Design review of a minibinder for a MoaF-like domain

The target is a MoaF-like domain-containing protein from an Acidobacteriota bacterium. The site is a face of strands rich in aromatic side chains, bordered by loops.

Target sequence: MNSVQEAQRMNPLSGKTIRWRFVDDPIGGSYEHSFNEDGSVTWRITEGQYKGATATEKSYAGVKVNDRTWAVSYLGAAGHTLTVVLNLDDGRAVGFASNDKSWYALSGTFEVFN

Starting binder, 66 residues: MKLTEEERRERRKKRARKLIDRMMDEVKKEGKKKGKKLTVSEVIRLLFGDPTMLIMVAMAAMKADQ

Computed backbone of the complex, before any changes:
Amino acid sequence: MNSVQEAQRMNPLSGKTIRWRFVDDPIGGSYEHSFNEDGSVTWRITEGQYKGATATEKSYAGVKVNDRTWAVSYLGAAGHTLTVVLNLDDGRAVGFASNDKSWYALSGTFEVFN
Amino acid sequence: MKLTEEERRERRKKRARKLIDRMMDEVKKEGKKKGKKLTVSEVIRLLFGDPTMLIMVAMAAMKADQ
């Protein structure tokens, strides 16, 4: 067993769907991410004027920082990285959207679905 | 009349949304010229690739409007 396979088994996100919203999101979206057991991630916009948009990205990484804090990151098709830290104690989601030129801090809330 | 910080933020958000809508409409119009009726997913995929890029463009538009 190699360390990549071990890290994936310790991944708390696998098989879960997580919905999050960000306070400063200009499009007012709600974003669901299904973290598939095969290592892919499916995103879907569930509220706002772009509701219904969806696609699946090739891979994501999820890690447990501790029992009450999860981190997840994935590279989108356009080459931008979204990284989010989820605090299970207070329901806050914080993170960064970034590429090779720019980054933006994001904060909001999340809900976990099985 | 002075606007509150909240009111200024909401105006910037609305303008950023309008910019994104115009970009989406242009892609849809180009599709129609080629006989294609593009879905919202297809337009986002073509224009932004993913929702991270969509958010980044919208955030950039909002900051430029300060």

All structures and binding effects here are computed, not measured. Each variant changes the binder and is compared with the incumbent, the best design so far.

1. Alanine 16 to histidine, isoleucine 20 to threonine, arginine 45 to tyrosine and alanine 60 to valine alter all three helices. The alanines graze target Pro26 and Tyr104, the isoleucine rests on Tyr50, and the arginine forms a salt bridge with Glu57. The combination is predicted to be severely damaging. No reliable pose emerges, and no single change can be blamed.

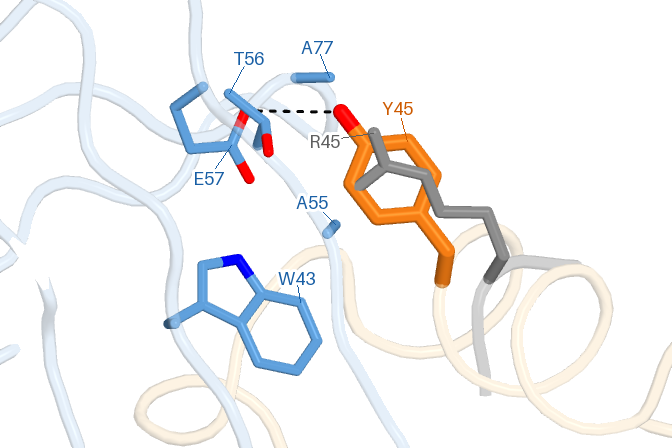
Arginine 45 to tyrosine near target Trp43, Glu57 and Ala77, with the old side chain gray, the new one orange and target residues blue. These views use one predicted model apiece and draw its polar contacts as dashes; some don't hold up in repeat predictions, and the text doesn't count them.

2. Lysine 63 to arginine replaces a helix 3 residue lying against target Tyr104. The change is predicted to be neutral, and the incumbent stays. Arginine keeps the contact, suggesting that either long, positive side chain serves.

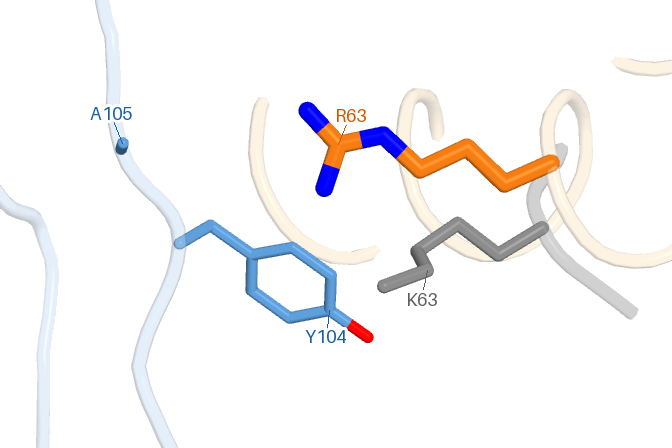
Lysine 63 to arginine beside target Tyr104 and Ala105.

3. Lysine 13 to tyrosine changes a helix 1 contact with target Pro26. Predicted affinity rises sharply, and this variant becomes the incumbent. Tyrosine meets the same proline, probably offering it a broader, flatter surface. Elsewhere, binder Asp50 moves away from the like charge of target Glu57 and gains a hydrogen bond to His33, which may also help.

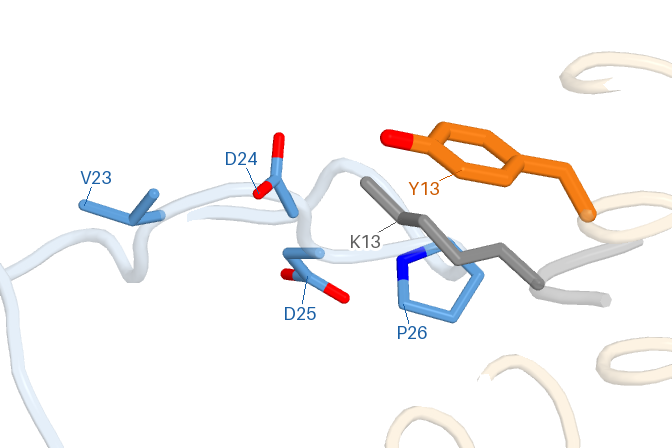
Lysine 13 to tyrosine beside target Asp24, Asp25 and Pro26.

4. Aspartate 50 to threonine, proline 51 to phenylalanine, threonine 52 to lysine and methionine 53 to arginine rebuild the entry to helix 3. The aspartate hydrogen-bonds to target His33 and Tyr74, the proline nestles against Tyr31, Trp43 and Ile45, the threonine meets Phe22 and Leu82, and the methionine meets His80 and Tyr104. The set is computed to be highly unfavorable. The binder finds no convincing placement, perhaps because this largely nonpolar patch cannot take the added bulk and charge.

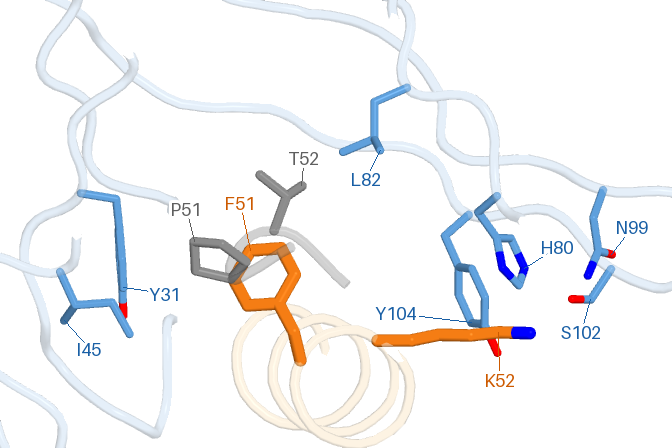
Threonine 52 to lysine and proline 51 to phenylalanine, overlaid on the earlier pose, near target Tyr31, Ile45, His80 and Leu82.

5. This variant changes serine 41 to isoleucine, glycine 49 to leucine, methionine 53 to aspartate and alanine 58 to phenylalanine. The serine hydrogen-bonds to the backbone of target Thr54, and the glycine's backbone to Trp43; the methionine touches His80 and Tyr104, and the alanine Pro26. Predicted affinity falls steeply. The model gives no dependable pose; enlarging three small residues may crowd the interface.

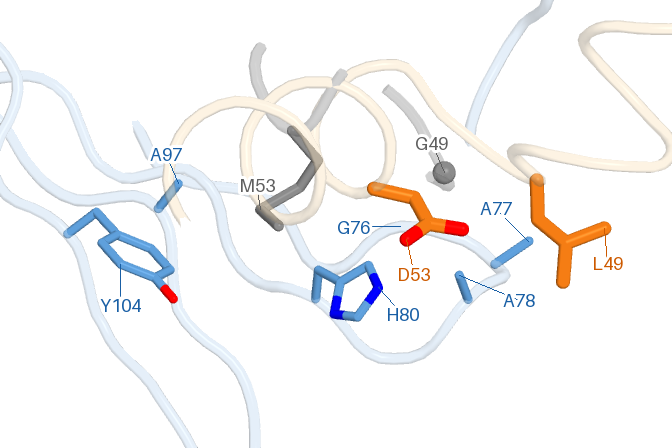
Glycine 49 to leucine and methionine 53 to aspartate near target Ala77, His80 and Tyr104.

6. Methionine 24 to leucine, aspartate 50 to serine, proline 51 to glutamate and isoleucine 55 to leucine come together. The first three originally contact target Tyr50, His33 and Trp43, respectively, while the isoleucine touches Phe22, Asp25, Ile27 and Tyr31. The variant is predicted to be strongly deleterious. Its placement is uncertain, and glutamate's charge among aromatic rings is one possible cause.

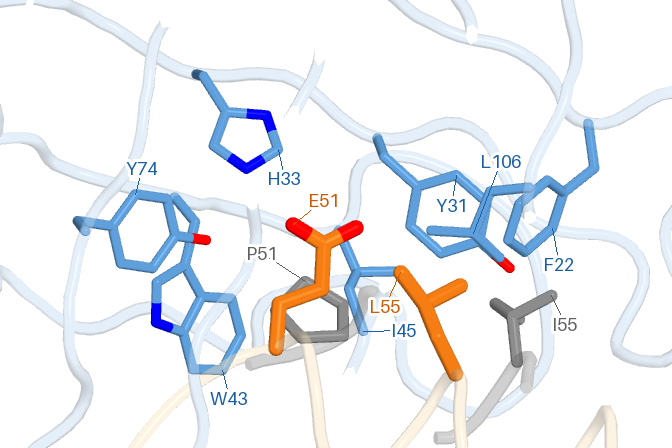
Isoleucine 55 to leucine and proline 51 to glutamate near target Phe22, Tyr31, Trp43 and Ile45.

7. The changes are aspartate 50 to serine, proline 51 to alanine, methionine 53 to glycine and methionine 59 to isoleucine. The first three contact the strand face, including target Tyr74, Trp43 and His80, while the last only brushes the Pro26 loop. They are predicted to be tolerated, with no clear gain, so the incumbent stands. Serine touches target Trp43, alanine keeps proline's partners, glycine nearly leaves His80, and isoleucine engages Pro26 and Tyr104. Small residues apparently fit around the start of helix 3.

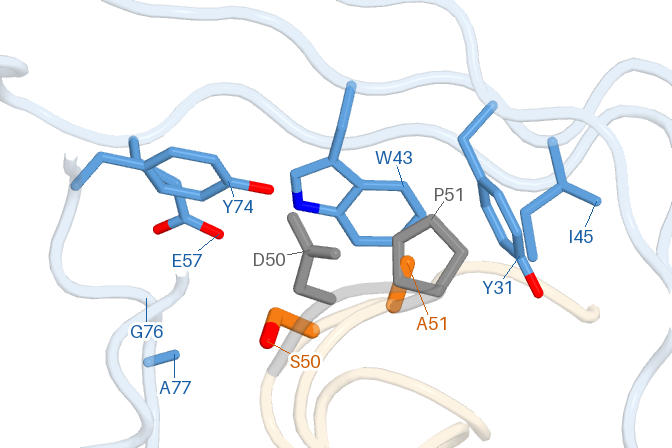
Aspartate 50 to serine and proline 51 to alanine near target Tyr31, Trp43, Ile45 and Tyr74.

8. Serine 41 to tyrosine alters a helix 2 residue that touches target Ala53 and hydrogen-bonds to the Thr54 backbone. This is computed to be very unfavorable. No credible pose results, plausibly because a ring cannot fit so close to the strand.

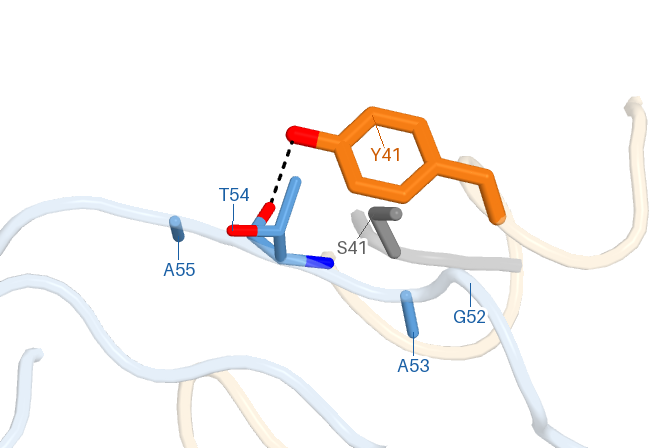
Serine 41 to tyrosine beside target Ala53 and Thr54.

9. Serine 41 to glycine removes the side chain facing target Ala53 and Thr54. Predicted affinity falls markedly. Glycine scarcely reaches Ala53, and the hydrogen bond is gone. Together with the tyrosine result, this suggests a need for a small hydrogen-bonding side chain.

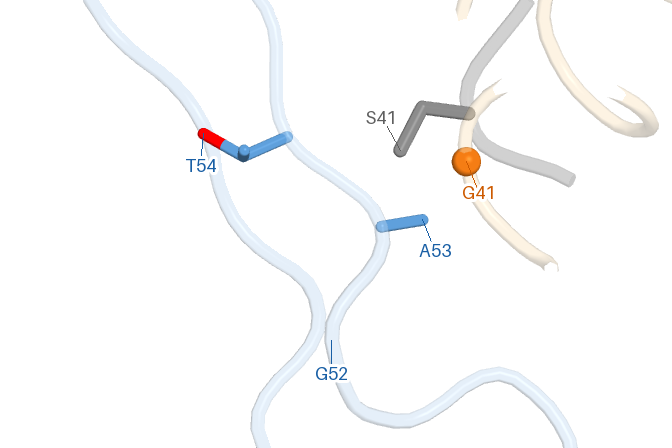
Serine 41 to glycine beside target Gly52, Ala53 and Thr54.

10. Arginine 17 to valine, leucine 47 to isoleucine, isoleucine 55 to tyrosine and methionine 56 to arginine are combined. The arginine hydrogen-bonds to the backbone of target Pro26, the leucine skims Ala78, the isoleucine sits against Phe22, Asp25, Ile27 and Tyr31, and the methionine against Tyr104 and Leu106. The result is predicted to be very damaging. Valine touches target Gln49 but loses the hydrogen bond, tyrosine trades Ile27 and Tyr31 for Leu106, and the new arginine keeps only Tyr104. Any of these losses could contribute.

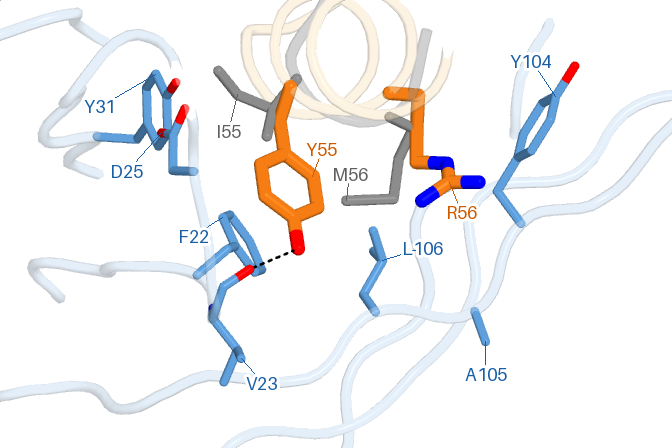
Isoleucine 55 to tyrosine and methionine 56 to arginine near target Phe22, Tyr31, Tyr104 and Leu106.

11. Isoleucine 55 to glutamate changes the helix 3 residue among target Phe22, Asp25, Ile27 and Tyr31. Predicted affinity drops sharply. The pose becomes unreliable, probably because a carboxylate is poorly suited to nonpolar surroundings next to another acid.

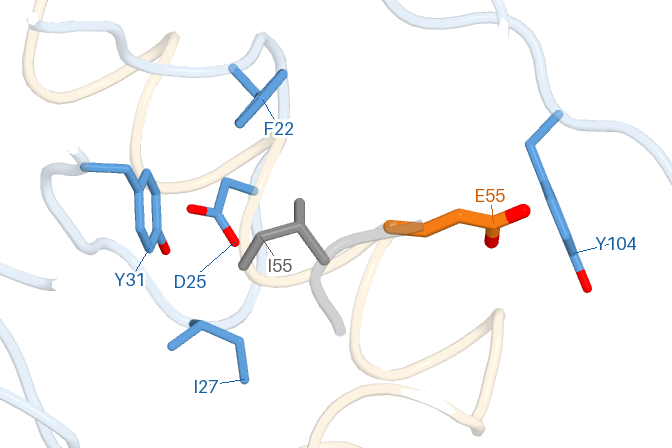
Isoleucine 55 to glutamate, overlaid on the earlier pose, near target Phe22, Asp25, Ile27 and Tyr31.

12. Aspartate 50 to tryptophan replaces the loop residue that touches target Leu82 and hydrogen-bonds to His33 and Tyr74. It is predicted to be highly deleterious. No trustworthy complex is modelled. Since serine is tolerated here in variant 7, excess bulk is a likelier cause than lost charge.

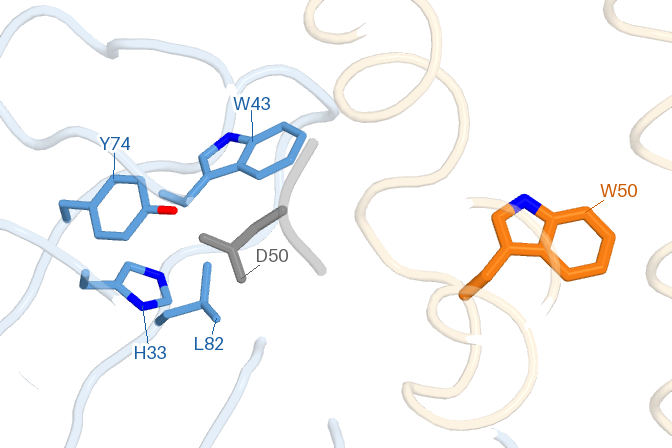
Aspartate 50 to tryptophan, overlaid on the earlier pose, near target His33, Trp43, Tyr74 and Leu82.

13. Proline 51 to glutamine changes the residue cradled by target Tyr31, Trp43 and Ile45. The effect is computed to be strongly unfavorable. Glutamine hydrogen-bonds to target His33 and Tyr74, but leaves Tyr31 and Ile45 as the binder shifts. The new bonds apparently cannot replace a compact, nonpolar fit.

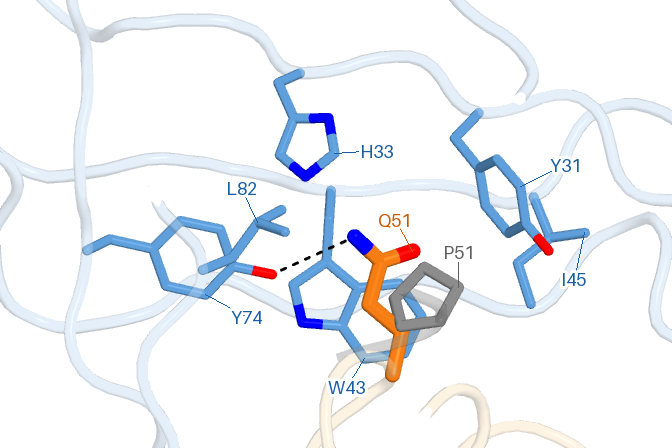
Proline 51 to glutamine near target Tyr31, His33, Trp43 and Tyr74.

14. Arginine 45 to tryptophan swaps a helix 2 residue that pairs with target Glu57 and touches Ala77. A large fall in affinity is predicted. The binder has no well-defined position, consistent with losing the salt bridge, adding a rigid ring, or both.

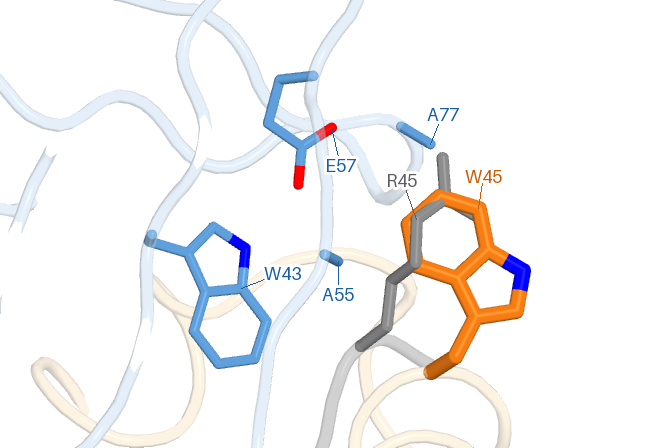
Arginine 45 to tryptophan near target Trp43, Glu57 and Ala77.

15. Tyrosine 13 to phenylalanine accompanies proline 51 to aspartate, methionine 53 to lysine and methionine 56 to glutamine. The old residues contact target Pro26, Trp43, His80 and Tyr104, respectively. Together the changes are predicted to be severely damaging. No firm pose remains. Making three nonpolar contacts polar could explain this, so little can be concluded about phenylalanine.

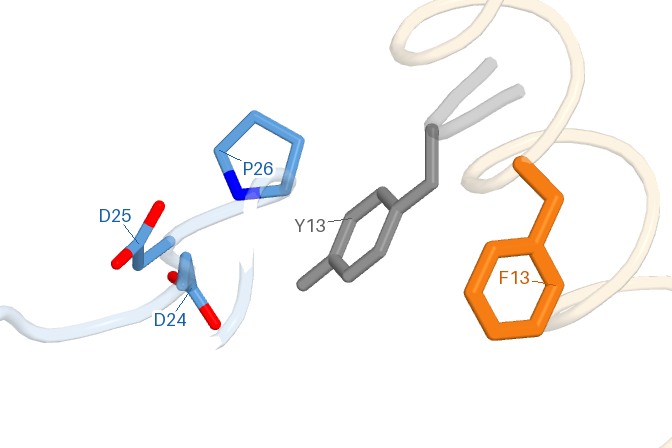
Tyrosine 13 to phenylalanine, overlaid on the earlier pose, beside target Asp24, Asp25 and Pro26.

16. Arginine 9 to lysine joins aspartate 50 to serine, methionine 53 to glycine and methionine 59 to isoleucine. The arginine has no persistent partner, the aspartate bonds to target His33 and Tyr74, and the methionines respectively touch His80 and graze Pro26. The set is predicted to be clearly beneficial, and all four changes pass into the new incumbent. Lysine forms a salt bridge with target Asp24, serine meets Trp43, glycine hardly touches His80, and isoleucine lies against Pro26 and Tyr104. The advantage over variant 7 could come from the lysine, from keeping binder Pro51, or both.

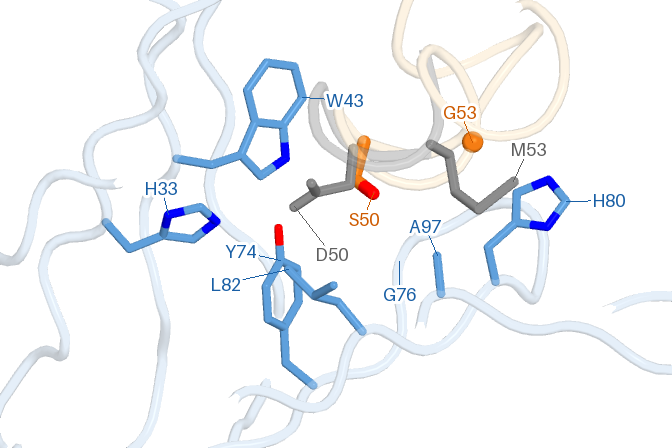
Aspartate 50 to serine and methionine 53 to glycine near target His33, Trp43, Tyr74 and His80.

17. Isoleucine 55 to leucine reshapes the side chain touching target Phe22, Asp25 and Tyr31. Predicted affinity falls, plainly though not drastically. Leucine keeps the same partners, so the local contacts do not explain the result. Branching may matter, as may the hydrogen bond lost between binder Arg17 and target Gln49.

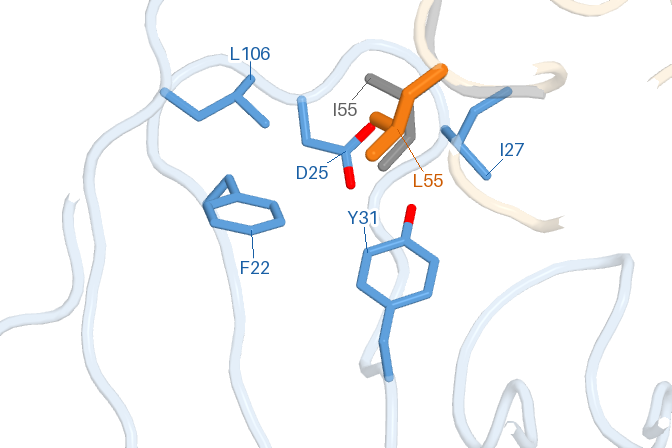
Isoleucine 55 to leucine near target Phe22, Asp25 and Tyr31.

18. This variant changes lysine 9 to valine, tyrosine 13 to histidine, leucine 54 to phenylalanine and lysine 63 to glycine. The lysines contact target Asp24 and Tyr104, respectively, the tyrosine covers Asp24 through Pro26, and the leucine meets Ile27 and Tyr50. The combination is computed to be very unfavorable. Valine loses the salt bridge and glycine loses Tyr104, while histidine still bonds to Asp24 but leaves Asp25. These losses may outweigh phenylalanine's added contact with target Ile45.

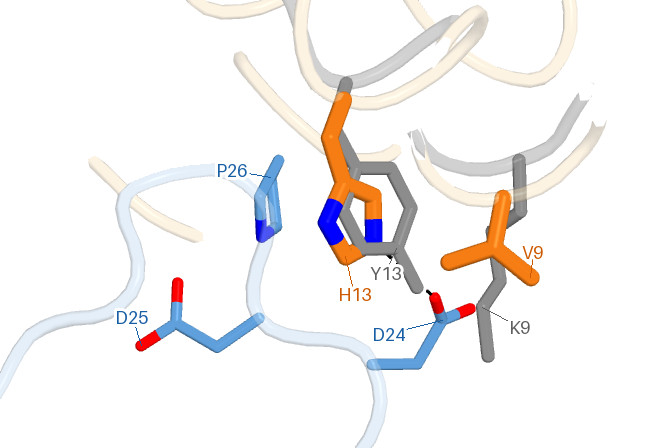
Tyrosine 13 to histidine and lysine 9 to valine beside target Asp24, Asp25 and Pro26.

The best design is variant 16, which carries Lys9, Tyr13, Ser50, Gly53 and Ile59. It has a confidently modelled interface and is predicted to bind far better than the start.

Final sequence: MKLTEEERKERRYKRARKLIDRMMDEVKKEGKKKGKKLTVSEVIRLLFGSPTGLIMVAIAAMKADQ

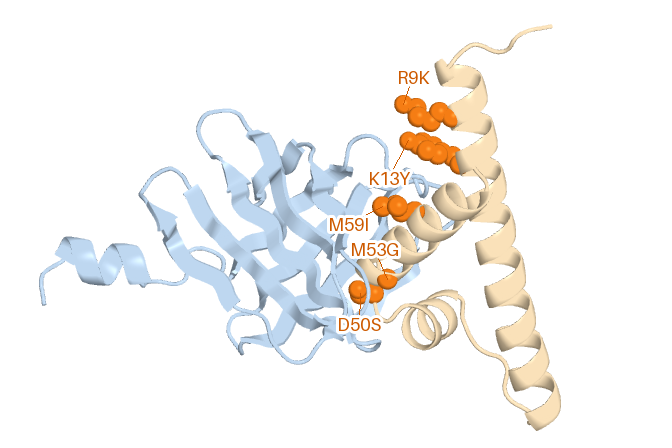
The final complex, with the target pale blue, the binder pale orange and side chains that differ from the start as orange spheres.

The predictions favor tyrosine at binder position 13, against target Pro26, the largest gain traced to one change. On the strand face, they favor compact, nonpolar Pro51 against target Tyr31, Trp43 and Ile45, and Ile55 against Phe22 and Tyr31. Along the edge, they favor small, polar Ser41 at the target's Thr54 backbone and positive Arg45 opposite Glu57. Binder Lys9, Ser50, Gly53 and Ile59 are supported only as a group, while position 63 accepts lysine or arginine. Binder Ile20, Met24, Ile44 and Leu54 surround target Tyr50 with nonpolar side chains, though none is tested alone. The predictions argue against large rings at binder positions 41, 45 and 50, glycine at 41, long polar side chains at 51, and an acid or even leucine at 55.